Substitutions in a minibinder against a Bacillus 3D domain-containing protein

Target, the Bacillus 3D domain-containing protein: MKTGWVKDNDQWYYLDANNGGSMVTGWNRTDGKMNYFKDNGQWINTRELTVTATAYTNDPAENGYKPGQHVYTKMGDDLTANPNLKVIAVDPSVIPLGSKVYVEGYGIAEARDTGGAIKGNKIDVFIPSKQESSNWGRQTVKIYVLPKN

Starting binder, a helical design of 82 residues: MTLKEELVATYKALAQVMVEIRNLGEASEEQEDAYDRLRHRVGELLGALGPDVVEDEEVAEALELWVEANRRNRERVARESQ

Here is the predicted structure of the unmutated complex.
Amino acid sequence: MKTGWVKDNDQWYYLDANNGGSMVTGWNRTDGKMNYFKDNGQWINTRELTVTATAYTNDPAENGYKPGQHVYTKMGDDLTANPNLKVIAVDPSVIPLGSKVYVEGYGIAEARDTGGAIKGNKIDVFIPSKQESSNWGRQTVKIYVLPKN
Amino acid sequence: MTLKEELVATYKALAQVMVEIRNLGEASEEQEDAYDRLRHRVGELLGALGPDVVEDEEVAEALELWVEANRRNRERVARESQ
């Protein structure tokens, strides 16, 4: 039974030895790196970046909005109405808006927002809890960006 | 300086940094660091003071400065993306 990395028709797949050699799909940590596998098992090479990551909430008073206003992402997501969204703010010239990503310590997310002070290798992760946002702080993390087709 | 007075000063500082970034068209590394520290401090102060502090007249006036600066910067960014 083959396990590990397997090449078939110039595409790479990963068979999990700890799960009967079953084919991995989705985001999966393999060889110390976060990798992505399509539903058919095909490995997709991700772009790895090291970024400074801060956090923000949907409190209008924390985001430069008036009390009572909803907080929206650049792409129009209502973070007040949808507090469970996993989104990040990015510099679009570094990480295009709409990109699907994995952020170490935060998880699977999408780049849907921008900020006036979010430039270069810097991101802001959305965390609706003030306590959890404060605990996130300001940290250096790896982010894995799926290429846009 | 009380925590409320610090919040007022922090909102005013955020507004001023955003005005400077808007006028230059981009943020320097120093401005990014300053803005991040100030925004993080706002979160701490709001947590300590509680949600009703934004109803205080001085706090509301200071927050409005940042709200307006942020709005103008969003408009500039939108125009430049076209």

The site combined the target's strand residues Thr54, Lys122 and Asp124 with a loop around Ala117, the loop residue Arg138 and the stretch from Ala61 to Pro67. In the starting design, binder helix 2 carried Asp33, Asp36 and Arg39, which formed salt bridges with target Arg138, Lys122 and Asp124, respectively. Binder helix 4 lay along target Ala61 to Pro67.

All structures and binding effects described here were computed, not measured. Each trial made substitutions in the baseline, meaning the best binder so far, initially the starting design.

1. p.Arg39Met was predicted to be severely damaging. Arg39, in binder helix 2, had formed a salt bridge with target Asp124. Methionine offered a long side chain without the positive charge, and the variant could not be placed reliably on the target. This suggested that the charge pair helped anchor the binder. The baseline stayed unchanged.

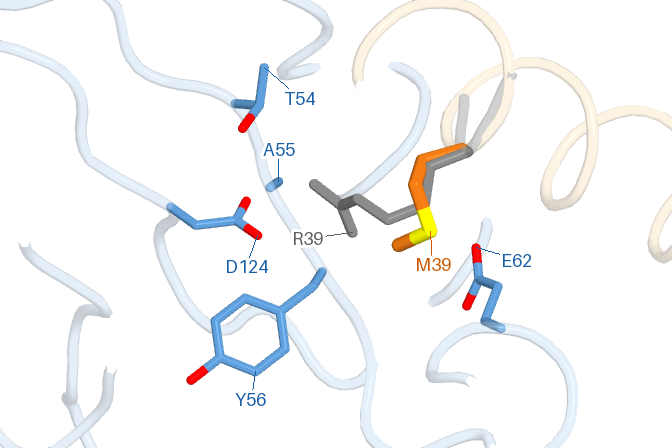
The p.Arg39Met variant overlaid on the earlier pose, with the old side chain gray, the new one orange, and target residues including Glu62 and Asp124 blue. Throughout, dashed lines are the polar contacts of just the one model drawn; the text counts only contacts that most of the models share.

2. p.Tyr11Phe + p.Glu32Ser gave a predicted gain and became the baseline. In helix 1, Phe11 rested against target Ala61, where tyrosine had made a hydrogen bond to the backbone. In helix 2, Glu32 had simply leaned on target Ala117, whereas Ser32 hydrogen-bonded to that residue's backbone and to target Lys122. Binder Trp66 also gained a hydrogen bond to the target Ala61 backbone. A small hydroxyl plausibly suited the space beside the target loop, although neither substitution was tested alone.

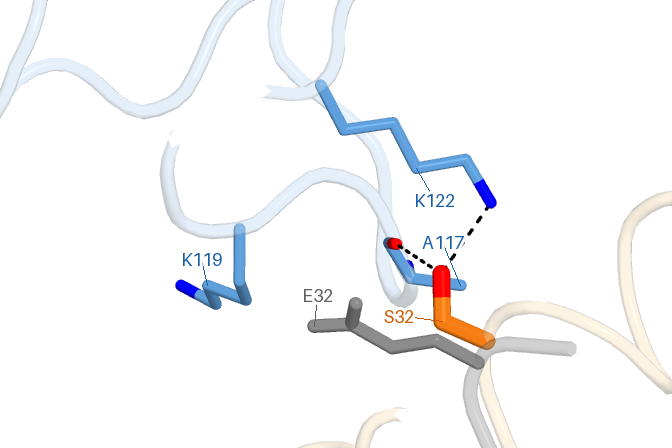
The p.Glu32Ser substitution with target Ala117, Lys119 and Lys122.

3. p.Ser32Lys scored far below the baseline. Serine's hydrogen bonds to target Ala117 and Lys122 gave way to a model with no dependable binding arrangement. Lysine was probably too long for this spot, and it would have brought a positive charge close to target Lys122. Ser32 was retained.

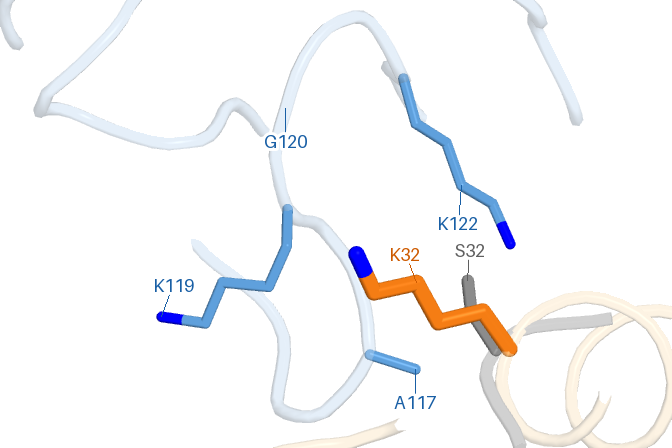
The p.Ser32Lys variant overlaid on the earlier pose, near target Ala117, Lys119 and Lys122.

4. p.Ile21Asn + p.Ala27Ser produced a large predicted loss and was dropped. Ile21 in helix 1 had grazed target Gly116 and Ala117, and Ala27 in the following binder loop had sat against target Ala117. Neither polar replacement kept a consistent contact. This target loop may have preferred nonpolar neighbours at these positions, but the two effects could not be separated.

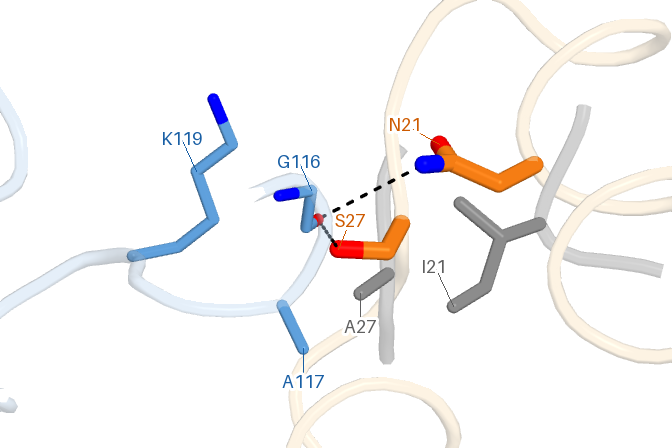
The p.Ile21Asn + p.Ala27Ser substitutions with target Gly116, Ala117 and Lys119.

5. With p.Arg39His + p.Gly47Trp, predicted binding was reduced. His39 still touched target Glu62 and hydrogen-bonded to its backbone, but the salt bridge to target Asp124 was gone. Further along helix 2, Trp47 lay against target Lys130, which glycine had scarcely reached. Histidine, shorter and mostly neutral, probably replaced arginine poorly, though the tryptophan may also have contributed. Neither was kept.

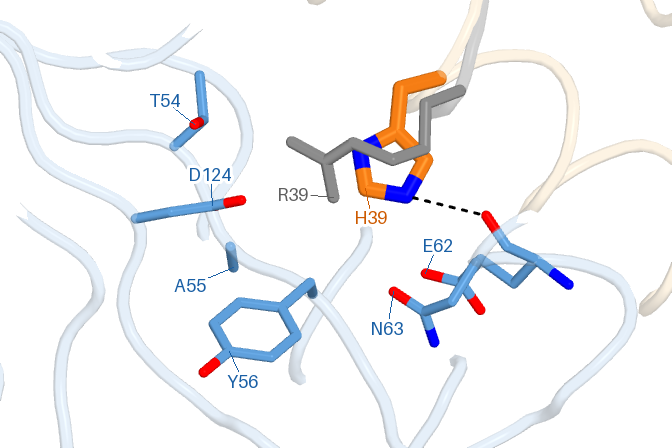
The p.Arg39His substitution with target residues including Glu62, Asn63 and Asp124.

6. p.Ser32Asp was predicted to be very harmful and was discarded. Asp32 lost serine's hydrogen bonds to target Ala117 and Lys122 and only brushed target Gly116. The binder shifted, breaking the salt bridges from Asp33 to target Arg138 and from Asp36 to target Lys122. A negative charge was evidently not enough to engage that lysine, perhaps because aspartate could not also donate a hydrogen bond to the loop backbone.

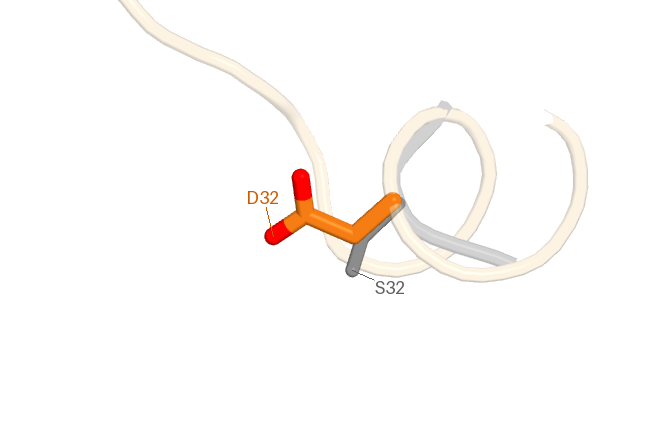
The p.Ser32Asp substitution, with the old binder overlaid on the new pose and no target residue near enough to draw.

7. p.Asp33Ser + p.Trp66Phe was predicted to be tolerated, scoring about level with the baseline, which stayed in place. Ser33 gave up the salt bridge to target Arg138. In helix 4, Phe66 still covered target Asn63 and Gly64 but lacked tryptophan's hydrogen bond to the target Ala61 backbone. Binder Arg39 gained a hydrogen bond to target Thr54. The lost interactions seemed either dispensable or compensated.

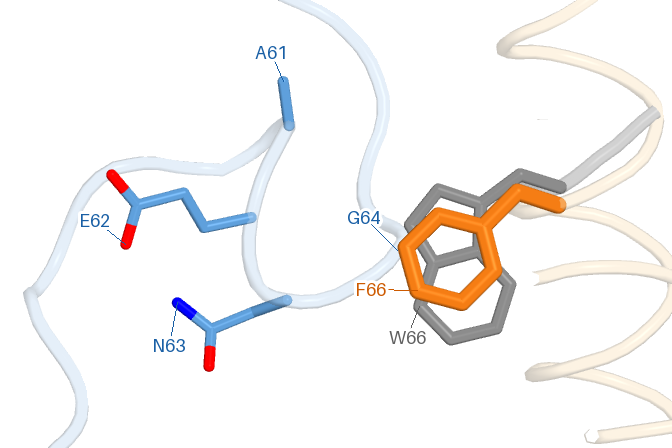
The p.Trp66Phe substitution with target Ala61, Glu62, Asn63 and Gly64.

8. p.Arg39Glu + p.Leu46Phe brought a large predicted loss, and the baseline stood. Arg39 had paired with target Asp124, while Leu46, later in helix 2, had made only glancing contact with target Asp59, Ala61 and Glu62. No reliable complex emerged. Repulsion between Glu39 and this acidic patch was a likely cause, with the effect of the bulkier Phe46 unresolved.

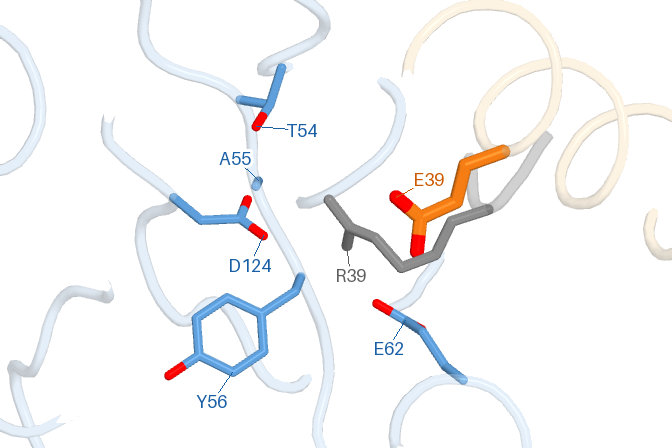
The p.Arg39Glu substitution with target residues including Thr54, Glu62 and Asp124.

9. p.Arg39Met + p.Trp66Phe scored far below the baseline and was not carried forward. The pair removed the groups that had bonded to target Asp124 and the target Ala61 backbone, and the binder's placement became uncertain. Met39 alone had done similar damage in trial 1, whereas Phe66 had been tolerated within trial 7, so the missing arginine was the likelier cause.

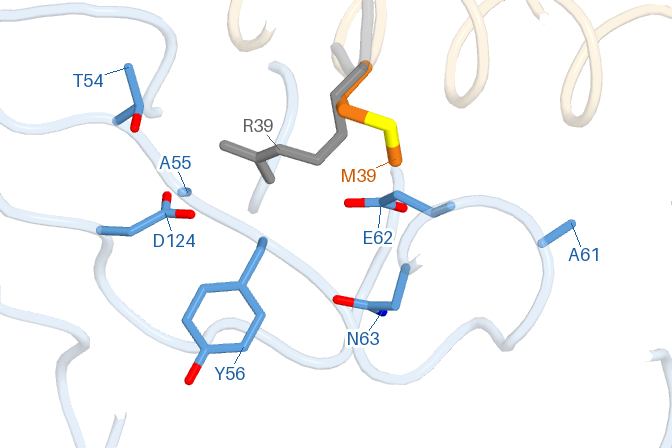
The p.Arg39Met substitution overlaid on the earlier pose, near target Ala61, Glu62 and Asp124.

10. p.Gln31Asn + p.Tyr35His was predicted to be advantageous, and both helix 2 substitutions entered the baseline. Position 31 had no persistent target contact before or after, and His35 lay against target Ala117 as tyrosine had. Binder Ile21 gained contact with target Ala117, while Phe11 and Arg39 lost their packing against target Ala61 and Glu62, respectively. These changes did not clearly explain the gain or single out either substitution.

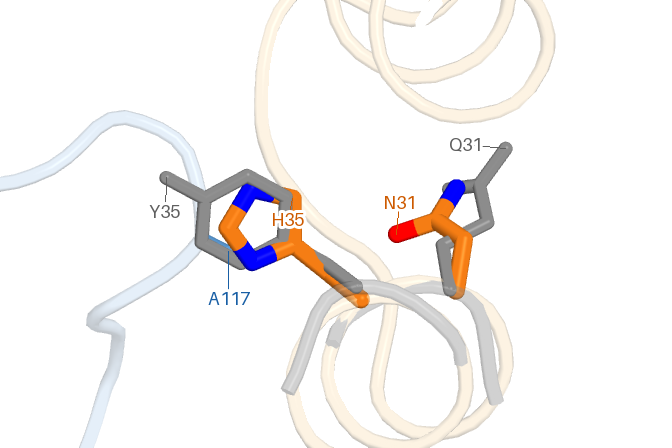
The p.Gln31Asn + p.Tyr35His substitutions with target Ala117.

11. p.Asp36Ser left predicted binding essentially unchanged. Asp36 had rested on target Thr54 and formed salt bridges with target Lys122 and Arg138; serine merely skimmed the threonine. Among other rearrangements, binder Arg39 gained a salt bridge to target Glu62. Binder Asp33, which paired with the same basic residues, may have made Asp36 partly redundant. The baseline kept Asp36.

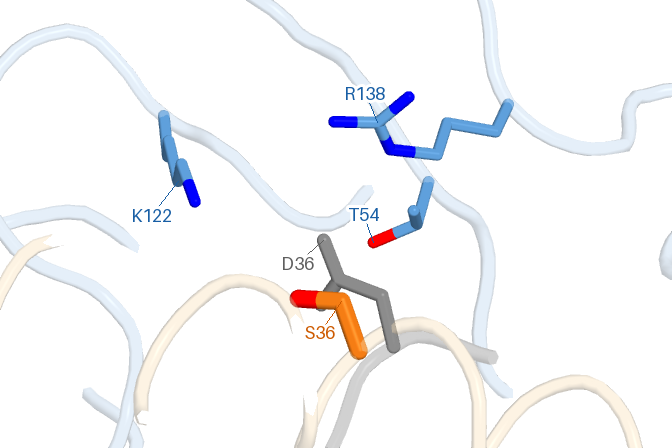
The p.Asp36Ser substitution with target Thr54, Lys122 and Arg138.

12. With p.His40Arg, predicted binding was improved, and the variant became the baseline. His40 in helix 2 had sat against target Ser134, whereas Arg40 made only marginal contact with target Ser134, Gly137 and Arg138. Binder Asn70 also lost its packing against target Gly64. The gain belonged to this substitution alone, but the contacts did not account for it.

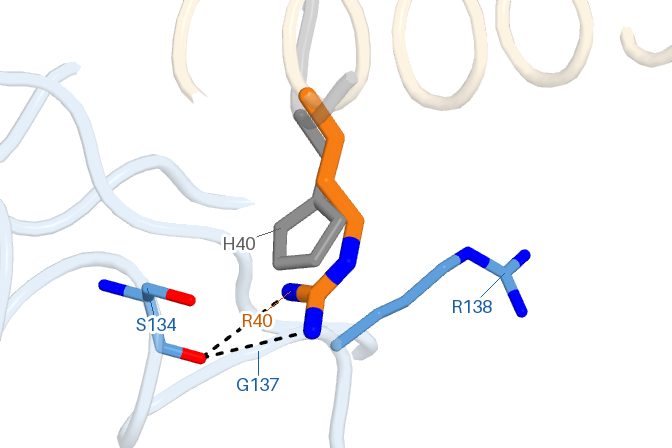
The p.His40Arg substitution with target Ser134, Gly137 and Arg138.

13. p.Glu26Leu was predicted to be harmful. From the binder loop before helix 2, Glu26 had lain along target Lys119 and formed a salt bridge with it. Leucine, unable to pair with that charge, found no lasting partner on the target. The charge pair therefore appeared useful, and Glu26 stayed.

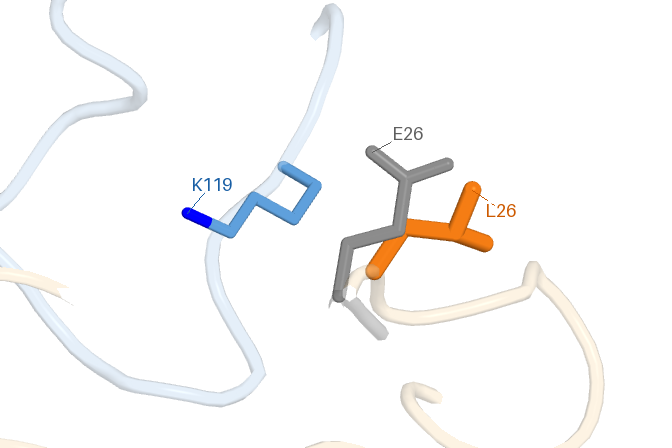
The p.Glu26Leu substitution with target Lys119.

14. p.Asp33Glu resulted in a predicted loss and was dropped. Asp33 had paired with both target Lys122 and Arg138, but Glu33 held only the arginine. The backbone of binder Ser32 also lost its hydrogen bond to target Lys122. Since Ser33 had been tolerated within trial 7, on an earlier baseline, the extra length may have disturbed the local geometry, and this may have mattered more than the missing salt bridge.

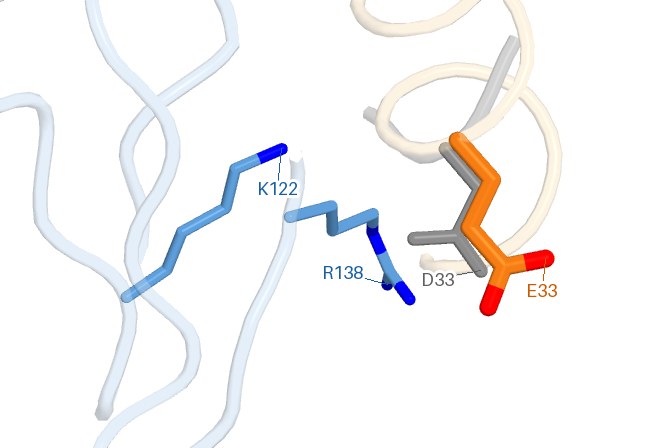
The p.Asp33Glu substitution with target Lys122 and Arg138.

15. p.Arg39Glu was predicted to be highly damaging. Arg39 had hydrogen-bonded to target Thr54 and paired with target Asp124; with glutamate, the model gave no trustworthy placement. Charge reversal alone thus sufficed for a loss like that in trial 8. Together with the methionine and histidine variants, this pointed to a need for both reach and positive charge. Arg39 remained.

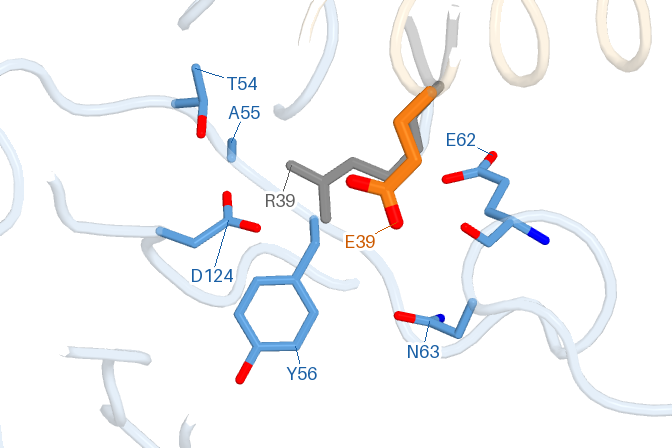
The p.Arg39Glu substitution with target residues including Thr54, Tyr56 and Asp124.

16. With p.Ile21Val + p.Ser32Asn, predicted binding was greatly reduced, and the baseline was kept. Ile21 had covered target Gly116 and Ala117, and Ser32 had hydrogen-bonded to target Ala117 and Lys122. The variant had no convincing bound arrangement. Valine may have been too short or asparagine too large; the latter would fit the other results at position 32, but neither was isolated.

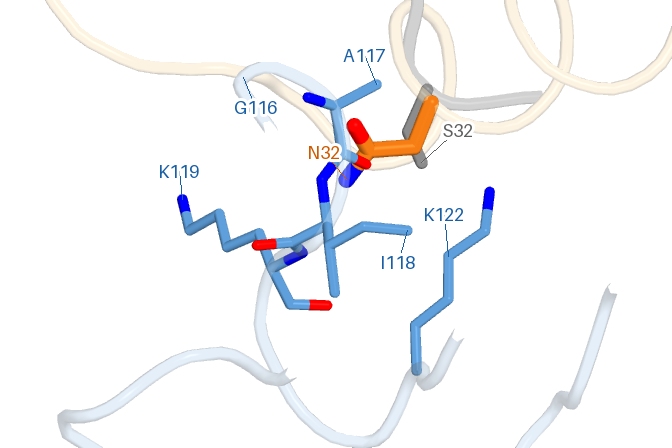
The p.Ser32Asn substitution overlaid on the earlier pose, near target Gly116, Ala117 and Lys122.

The best design was the baseline from trial 12, carrying p.Tyr11Phe + p.Gln31Asn + p.Glu32Ser + p.Tyr35His + p.His40Arg. It scored far above the starting design, and its interface was predicted with confidence.

Final binder: MTLKEELVATFKALAQVMVEIRNLGEASEENSDAHDRLRRRVGELLGALGPDVVEDEEVAEALELWVEANRRNRERVARESQ

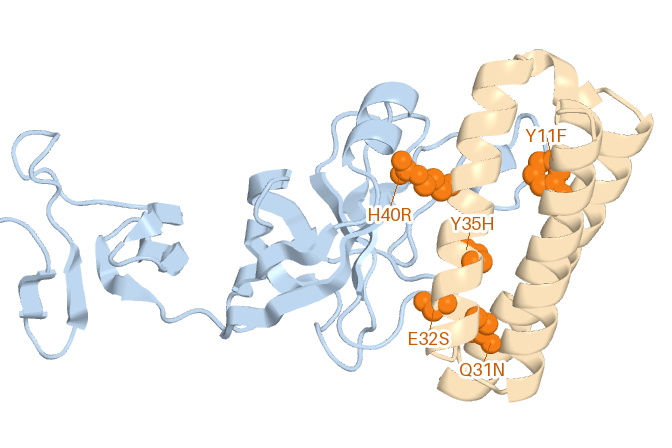
The final complex, with the target pale blue, the binder pale orange and side chains that differ from the start as orange spheres.

Overall, the predictions favored an interface carried by binder helix 2, with a long, positive arginine at position 39 facing target Asp124 and a small, hydrogen-bonding serine at position 32 beside target Ala117 and Lys122. They also favored an acidic residue at binder position 26 for target Lys119, aspartate over glutamate at 33 and, for unclear reasons, arginine over histidine at 40. Nonpolar Ile21 and Ala27 against the target's Ala117 loop were supported only by paired substitutions, as were binder Phe11, Asn31 and His35. Binder Val42, Leu46, Val54, Leu63, Trp66 and Val67 supplied a largely untested hydrophobic surface over target Ala61 to Pro67, while the salt bridges of binder Asp36 appeared replaceable. The predictions argued most strongly against removing or reversing the charge at binder position 39, enlarging Ser32, and making positions 21 and 27 polar together.